# Editing a nanobody against a RelE/ParE family toxin

The target was a type II toxin-antitoxin system RelE/ParE family toxin from Pseudonocardiaceae.

Target sequence: MTYSVKVLRPARKVLEKLARAQPKHAEAIEDAIEDLAEEPRPRCGKPLTGVPGVWRIRVGGYRVCYTINDGELLVLVVTISTRDDVYQMLRRYLGQ

Starting nanobody, numbered sequentially along the chain: EVQLVESGGGLVQAGGSLRLSCVASGIDIDELVIAWYRQPPGNERDWVATILGTLKAYADSVKGRFTVSRDNAKNTLYLQMNSLEPEDTATYYCWDLDSNIWGQGTLVTVSS

Predicted structure:
């Protein structure tokens, strides 16, 4: 089954900045996100420790964090950040 | 330009229910990281609930009593508040994290 993929505005802004500064890295991230439509739980991905309901994949020095809704066949990309920032950003999103 | 407008506040007796609304304009609400906060009289703003796609998270003090939801067709975020207590008295705000935009707030007063 093919999932729809939606990218939240904060993550989309990161991609837009990367596309201007590091277009090769931005393309790799976009390709990895597109691949989630065919397989939202790839072998290289895992649930994010300490943030229930959030998965992550790594693309170079970046983490792509997303949620999966199997009932609606939806992947929602929540944040794209370096490994050092990802937990801080997600905890801020969740009031923690 | 993002604008958020809260409504639905009022005076309610303890044990009662209210539903708050936050209408977004200038952007589709399903593209936002958006949350409910509240400011009790004389206190700081406290986090209440966040909706992130289908993932919902709540402060411990409201868990089981409050439900956050969204209607994308109406571009509206909701907070259903049940079993209200006097300690829930506050001005309730919705917040868009990315733009750092707050609504004007809606006052909820829970009397004993």
């Amino acid at each position: 089954m093919t999932y729809s993929v939606k990218v939240l505005r904060p993550a989309r802004k990161v991609l837009e900045k990367l596309a201007r500064a590091q277009p090769k890295h931005a393309e790799a991230i976009e390709d990895a996100i597109e691949d989630l439509a065919e397989e939202p739980r790839p072998r290289c991905g895992k649930p994010l420790t300490g943030v229930p309901g959030v998965w992550r994949i790594r693309v170079g020095g970046y983490r792509v964090c997303y949620t999966i809704n199997d009932g609606e066949l939806l992947v929602l990309v929540v944040t794209i950040s370096t490994r050092d920032d990802v937990y801080q950003m997600l905890r801020r999103y969740l009031g923690q | 330009e993002v604008q958020l407008v809260e409504s639905g506040g009022g005076l309610v007796q303890a044990g009662g229910s209210l539903r708050l609304s936050c209408v977004a304009s200038g952007i589709d609400i399903d593209e936002l990281v958006i949350a409910w906060y509240r400011q009790p009289p004389g206190n700081e703003r406290d986090w209440v609930a966040t909706i992130l796609g289908t993932l919902k998270a709540y402060a411990d003090s409201v868990k089981g009593r409050f439900t956050v939801s969204r209607d994308n067709a109406k571009n509206t975020l909701y907070l259903q508040m049940n079993s209200l207590e006097p300690e829930d008295t506050a001005t309730y705000y919705c917040w868009d994290l990315d733009s750092n935009i707050w609504g004007q707030g809606t006052l909820v007063t829970v009397s004993s």

All structures and outcomes here were computed, so "better" and "worse" describe predicted interfaces rather than measured affinities.

## 1. A57Y

The CDR2 edit A57Y was predicted to bind far better than the starting design. Alanine had touched only target L94. Tyrosine kept that contact, reached target V51 and hydrogen-bonded to the backbone of target P52, while binder L55 gained packing on target G53 and T67. A long ring with a polar tip apparently suited this stretch between loop and helix. The mutant became the parent.

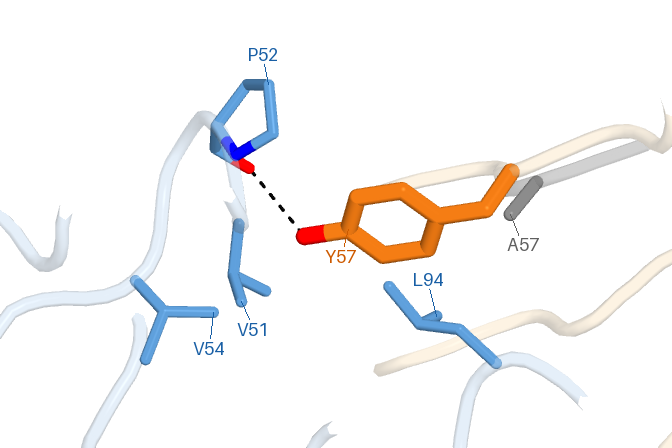
A57Y beside target V51, P52, V54 and L94, with the old side chain gray, the new one orange and target residues blue. These views use one predicted model apiece and draw its polar contacts as dashes; the description keeps to bonds found in a majority of the models.

## 2. L32Y

With L32Y in CDR1, the mutant was predicted to bind worse. Leucine had only grazed target L8 and R9. Tyrosine lay against R9, but binder I27 and D96 lost that arginine and binder V33 lost target P10. The ring may have displaced more than it contributed, and the parent stayed.

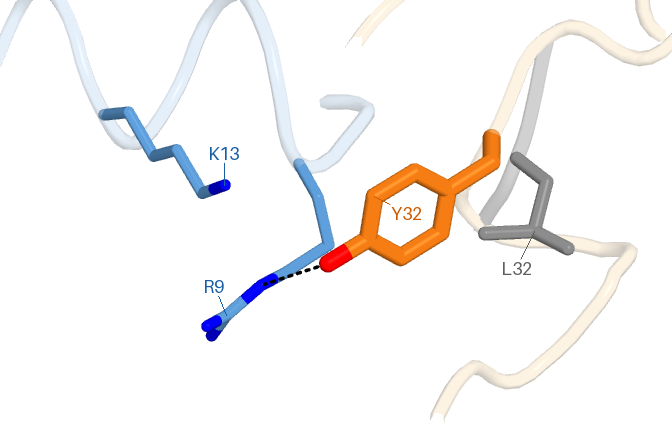
L32Y with target R9 and K13.

## 3. D30Y and L52P

Pairing D30Y in CDR1 with L52P in CDR2 made predicted binding far worse. In the parent, D30 formed a salt bridge with target K6 and L52 rested on target Y93. The mutant could not be placed reliably, leaving no new contacts to interpret. Losing the charge or constraining the backbone with proline could each have hurt. Neither edit was kept.

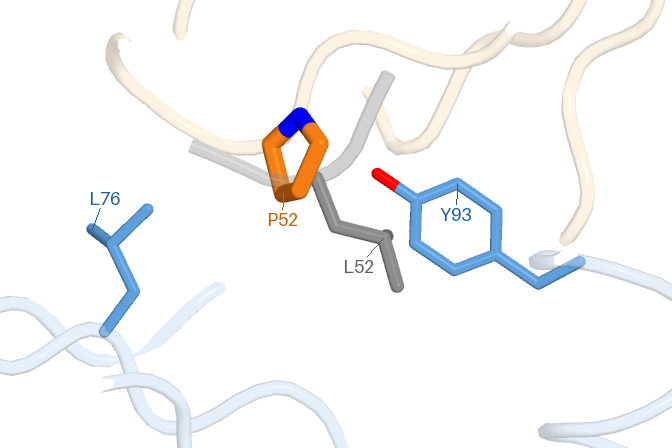
L52P with target L76 and Y93.

## 4. L97Y

L97Y, in CDR3, was predicted to bind better and became the parent. Leucine had covered target R92 and Y93, and tyrosine added P10 and M89. Its broad ring probably helped by spanning two helical parts of the target.

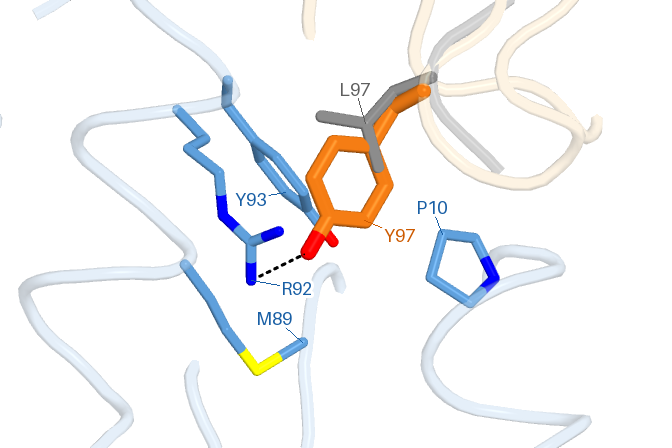
L97Y among target P10, M89, R92 and Y93.

## 5. E31L and G53N

E31L in CDR1 and G53N in CDR2 left predicted binding about the same. Binder position 31 lost its backbone hydrogen bond to target R9. Asparagine, replacing a glycine that barely reached target L76, packed there and hydrogen-bonded to target T67. The binder shifted, with its V33 exchanging target P10 and Y93 for L8. Gains and losses seemed to cancel, and the parent was retained.

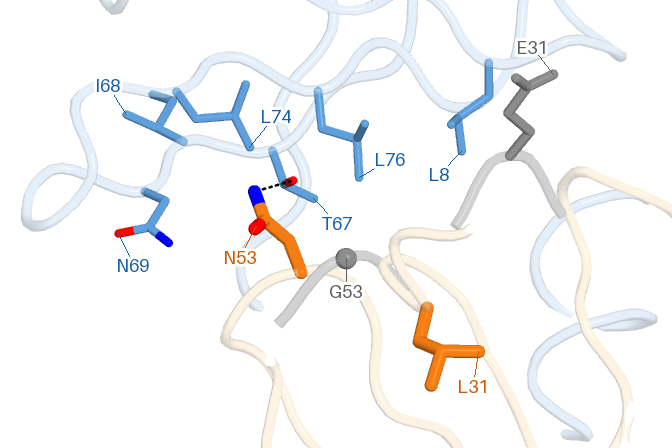
G53N and E31L with target L8, T67, N69 and L76.

## 6. L52A, W95M and D98E

The mutant carrying L52A in CDR2 with W95M and D98E in CDR3 was predicted to bind worse and was dropped. Alanine gave up leucine's packing on target Y93, while methionine, like tryptophan, hardly met target R92. Glutamate kept the salt bridge to target R9 but lost the one to K13. Reduced hydrophobic packing was a plausible cause, though no edit was isolated.

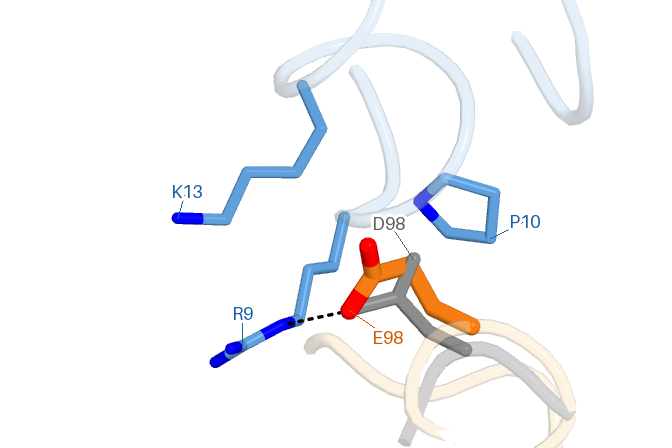
D98E with target R9, P10 and K13.

## 7. Y97L and D98Q

Two CDR3 edits, Y97L and D98Q, were together predicted to bind worse, so the parent stood. Leucine surrendered target P10 and M89, undoing the gain of mutant 4. Neutral glutamine still lay against target R9, P10 and K13 but could not form aspartate's salt bridges, a possible further cost.

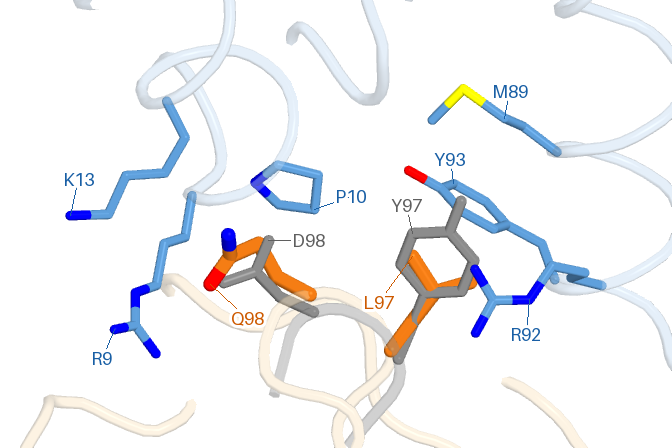
Y97L and D98Q with target R9, P10, K13, M89, R92 and Y93.

## 8. T54N and D98E

Combining T54N in CDR2 with D98E in CDR3 gave a mutant predicted to bind better, and both edits were carried forward. Asparagine, like threonine, only brushed target N69. Glutamate kept the packing on target R9, P10 and K13 but lost both salt bridges. The contacts did not explain the improvement.

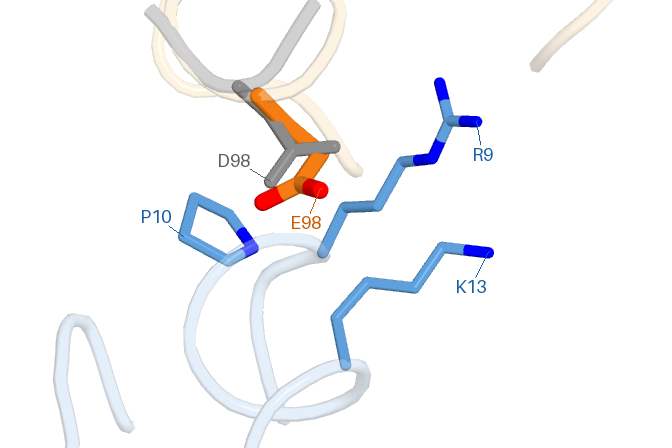
D98E beside target R9, P10 and K13.

## 9. E31Q, G53D and Y97S

Predicted binding was essentially unchanged by E31Q, G53D and Y97S, one edit in each CDR. Glutamine kept the backbone bond to target R9 and replaced a salt bridge to target R12 with a hydrogen bond. Aspartate added a hydrogen bond to target N69. Serine held only target Y93, losing P10 and R92, but binder Y37 and W95 engaged R92, perhaps compensating. The parent stayed.

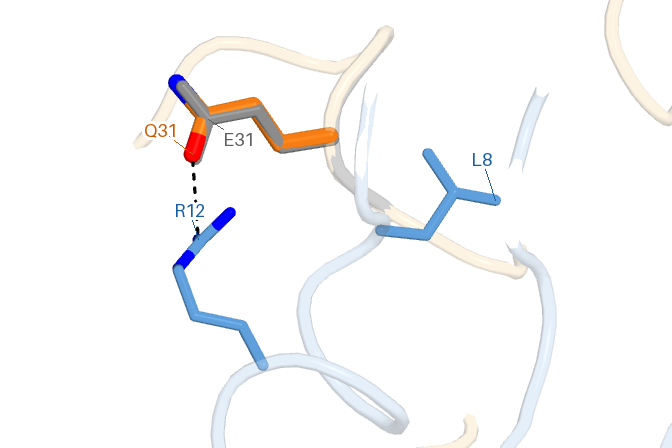
E31Q with target L8 and R12.

## 10. V33A, Y57W and Y97R

V33A, Y57W and Y97R, again spread across the three CDRs, were predicted to bind far worse and were discarded. Alanine and arginine both lost target P10, although arginine hydrogen-bonded to the backbone of target R92. Tryptophan, lacking tyrosine's hydroxyl, lost the bond to target P52 and the packing on V51 and L94. Several supports vanished together, so the blame could not be assigned.

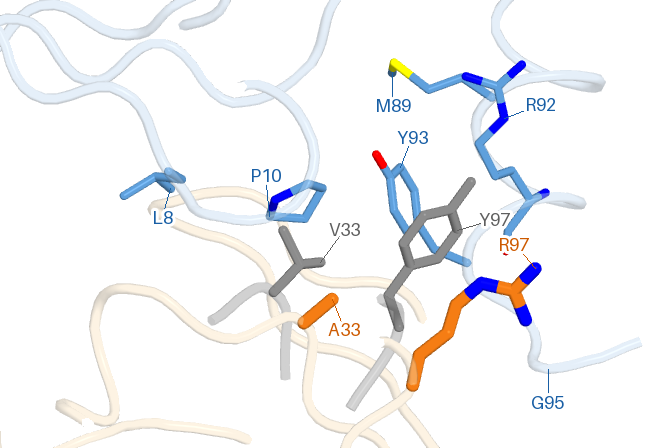
Y97R and V33A with target L8, P10, R92 and Y93.

## 11. D30W and V33W

Two CDR1 tryptophans, D30W and V33W, also made predicted binding far worse. W30 traded the salt bridge with target K6 for packing on target L8. W33 met target V78 and L90 instead of P10 and Y93. The bulky rings probably fitted poorly where a charge and a compact side chain had served. The parent remained.

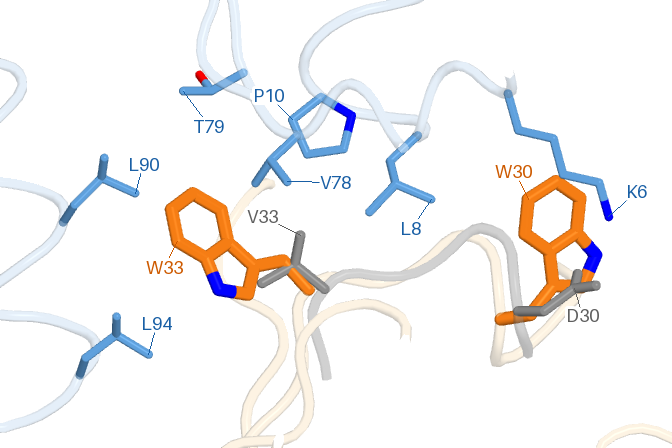
V33W and D30W with target K6, L8, P10, V78 and L90.

## 12. L32V, L52V and N54K

With L32V in CDR1 and L52V and N54K in CDR2, the mutant was predicted to bind worse and was set aside. Binder position 32 stayed marginal to the interface, and lysine gained a salt bridge to target E72. V52 touched target V78 instead of Y93, suggesting that valine was too short to replace leucine.

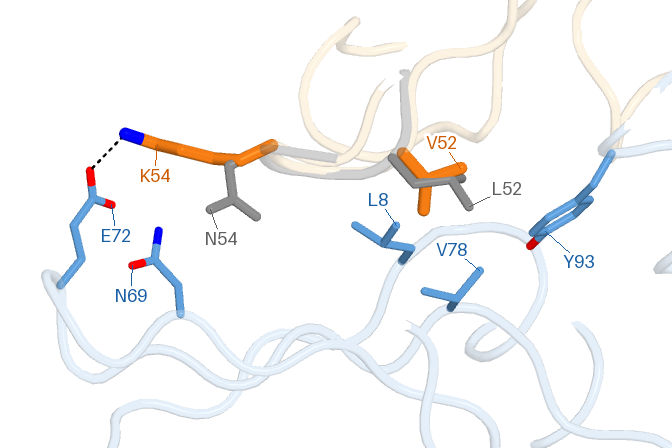
L52V and N54K with target N69, E72, V78 and Y93.

## 13. I27Q, L55F and Y97A

I27Q in CDR1, L55F in CDR2 and Y97A in CDR3 were jointly predicted to bind better, giving a new parent. Glutamine retained packing on target R9 and added a hydrogen bond to it. Phenylalanine offered a broader face to the same target G53 and T67. Alanine lost target P10 but kept Y93 and made a backbone hydrogen bond to R92, on which binder W95 now packed. No single edit could be credited.

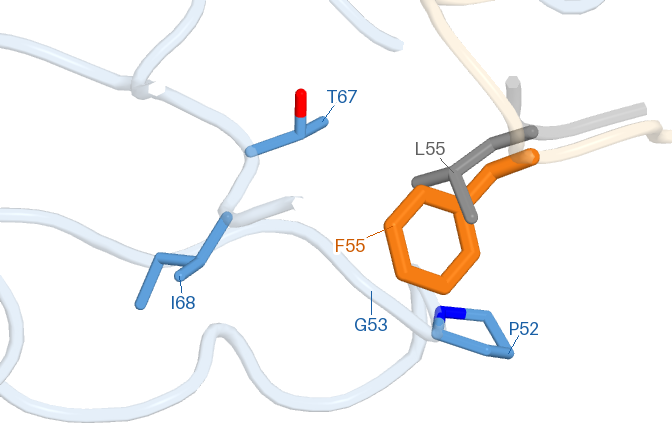
L55F with target P52, G53, T67 and I68.

## 14. V33F and A97Y

V33F in CDR1 together with A97Y in CDR3 was predicted to bind worse, and the parent was kept. Phenylalanine retained target P10 and Y93 and added V78, T79, L90 and L94. Tyrosine reached target P10 and M89, but binder residues 95 and 97 both lost target R92. Despite the extra contacts, the ring at 33 may have crowded the interface.

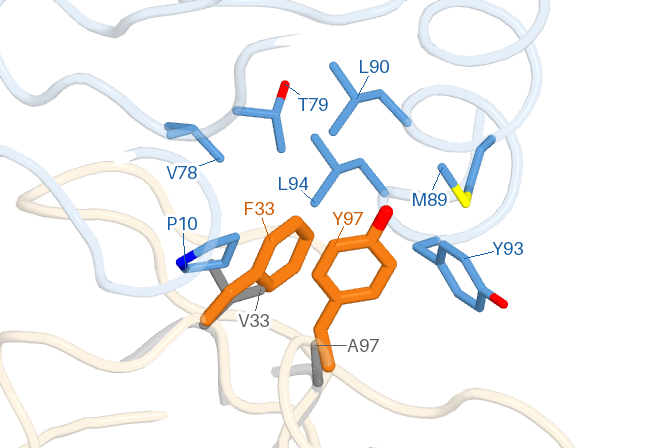
V33F and A97Y with target P10, V78, M89, L90, Y93 and L94.

## 15. S99E

The single CDR3 edit S99E was predicted to bind far worse and was not kept. Serine had made no stable contact, whereas glutamate formed salt bridges with target R9 and K13. However, binder Q27 lost its hydrogen bond to R9 and binder E98 its packing there. Another acid near binder D96 and E98 may have competed for the same partners, though the contacts hardly explained so large a drop.

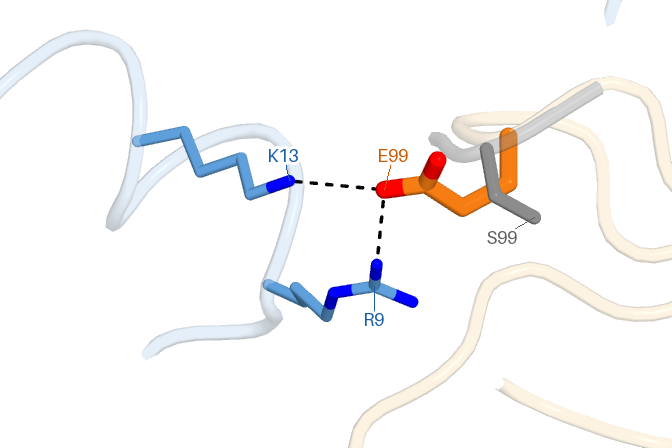
S99E with target R9 and K13.

## 16. E31L and A97Y

E31L in CDR1 with A97Y in CDR3 was predicted to bind better and became the parent. Leucine gave up the salt bridge to target R12 but packed on K6 and, unlike in mutant 5, kept the backbone bond to R9. Tyrosine covered target P10, M89, R92 and Y93, and binder L52 returned to Y93. Since A97Y was tolerated here, V33F became the likelier problem in mutant 14.

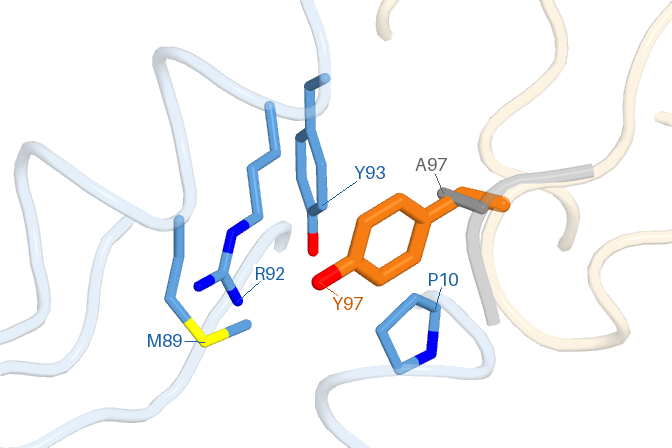
A97Y among target P10, M89, R92 and Y93.

## 17. V33I and L52V

Though chemically conservative, V33I in CDR1 and L52V in CDR2 were predicted to bind far worse, leaving the parent in place. Both binder positions lost target Y93 and touched V78 instead, with isoleucine still holding target L8 and P10. Packing around Y93 seemed to depend on precise shape as well as hydrophobicity.

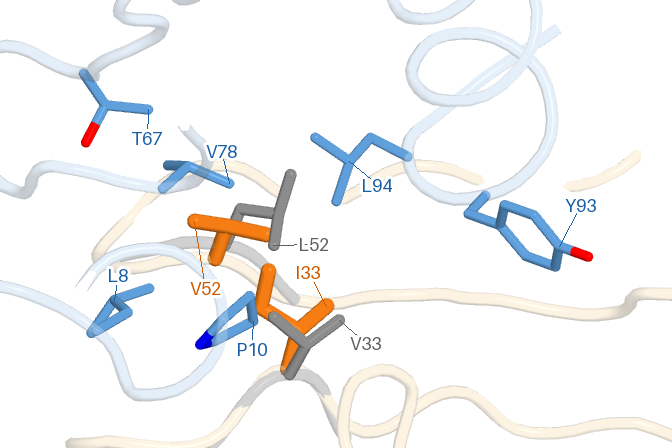
V33I and L52V with target L8, P10, V78 and Y93.

## 18. N54Q

The CDR2 edit N54Q was predicted to bind about as well as the parent and was not adopted. The longer amide kept the packing on target N69 and added a hydrogen bond to the backbone of target I68. That bond may merely have replaced one to water.

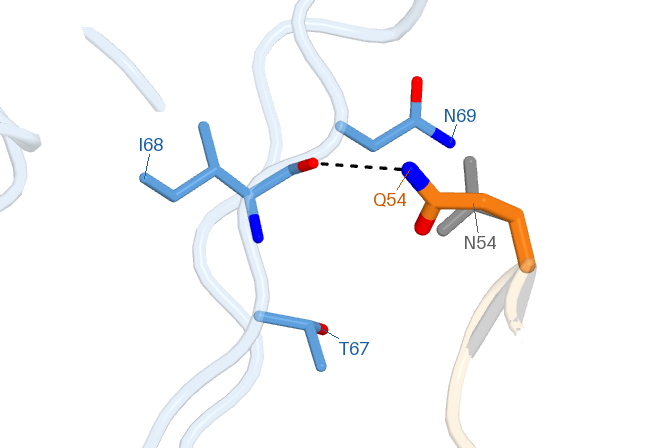
N54Q with target T67, I68 and N69.

## What the target wants from a binder

The best design was mutant 16, predicted to bind far better than the start. It carried I27Q, E31L, T54N, L55F, A57Y, L97Y and D98E.

Its sequence: EVQLVESGGGLVQAGGSLRLSCVASGQDIDLLVIAWYRQPPGNERDWVATILGNFKYYADSVKGRFTVSRDNAKNTLYLQMNSLEPEDTATYYCWDYESNIWGQGTLVTVSS

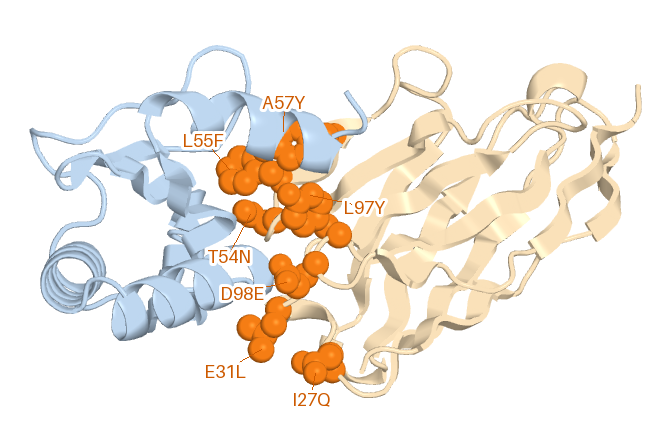
The final complex, with the target pale blue, the binder pale orange and side chains that differ from the start as orange spheres.

The predictions favored tyrosine at binder 57, against target V51, P52 and L94, and at binder 97, across target P10, M89, R92 and Y93. Each helped as a single edit, although smaller residues at 97 were tolerated in some combinations. Around target Y93, they favored valine at binder 33 and leucine at 52: every mutant changing either was predicted to bind worse, though always with other edits present.

The favored design also paired binder D30 with target K6 and binder E98 with target K13, and held target R9 through binder Q27 and the backbone of L31. Binder W47 and T50 packed on target L94, and binder F55 on target G53 and T67. Either amide served at binder 54.

The predictions argued against tyrosine at binder 32, glutamate at 99 and probably large rings at 33. Added contacts or salt bridges often failed to help when existing ones were displaced.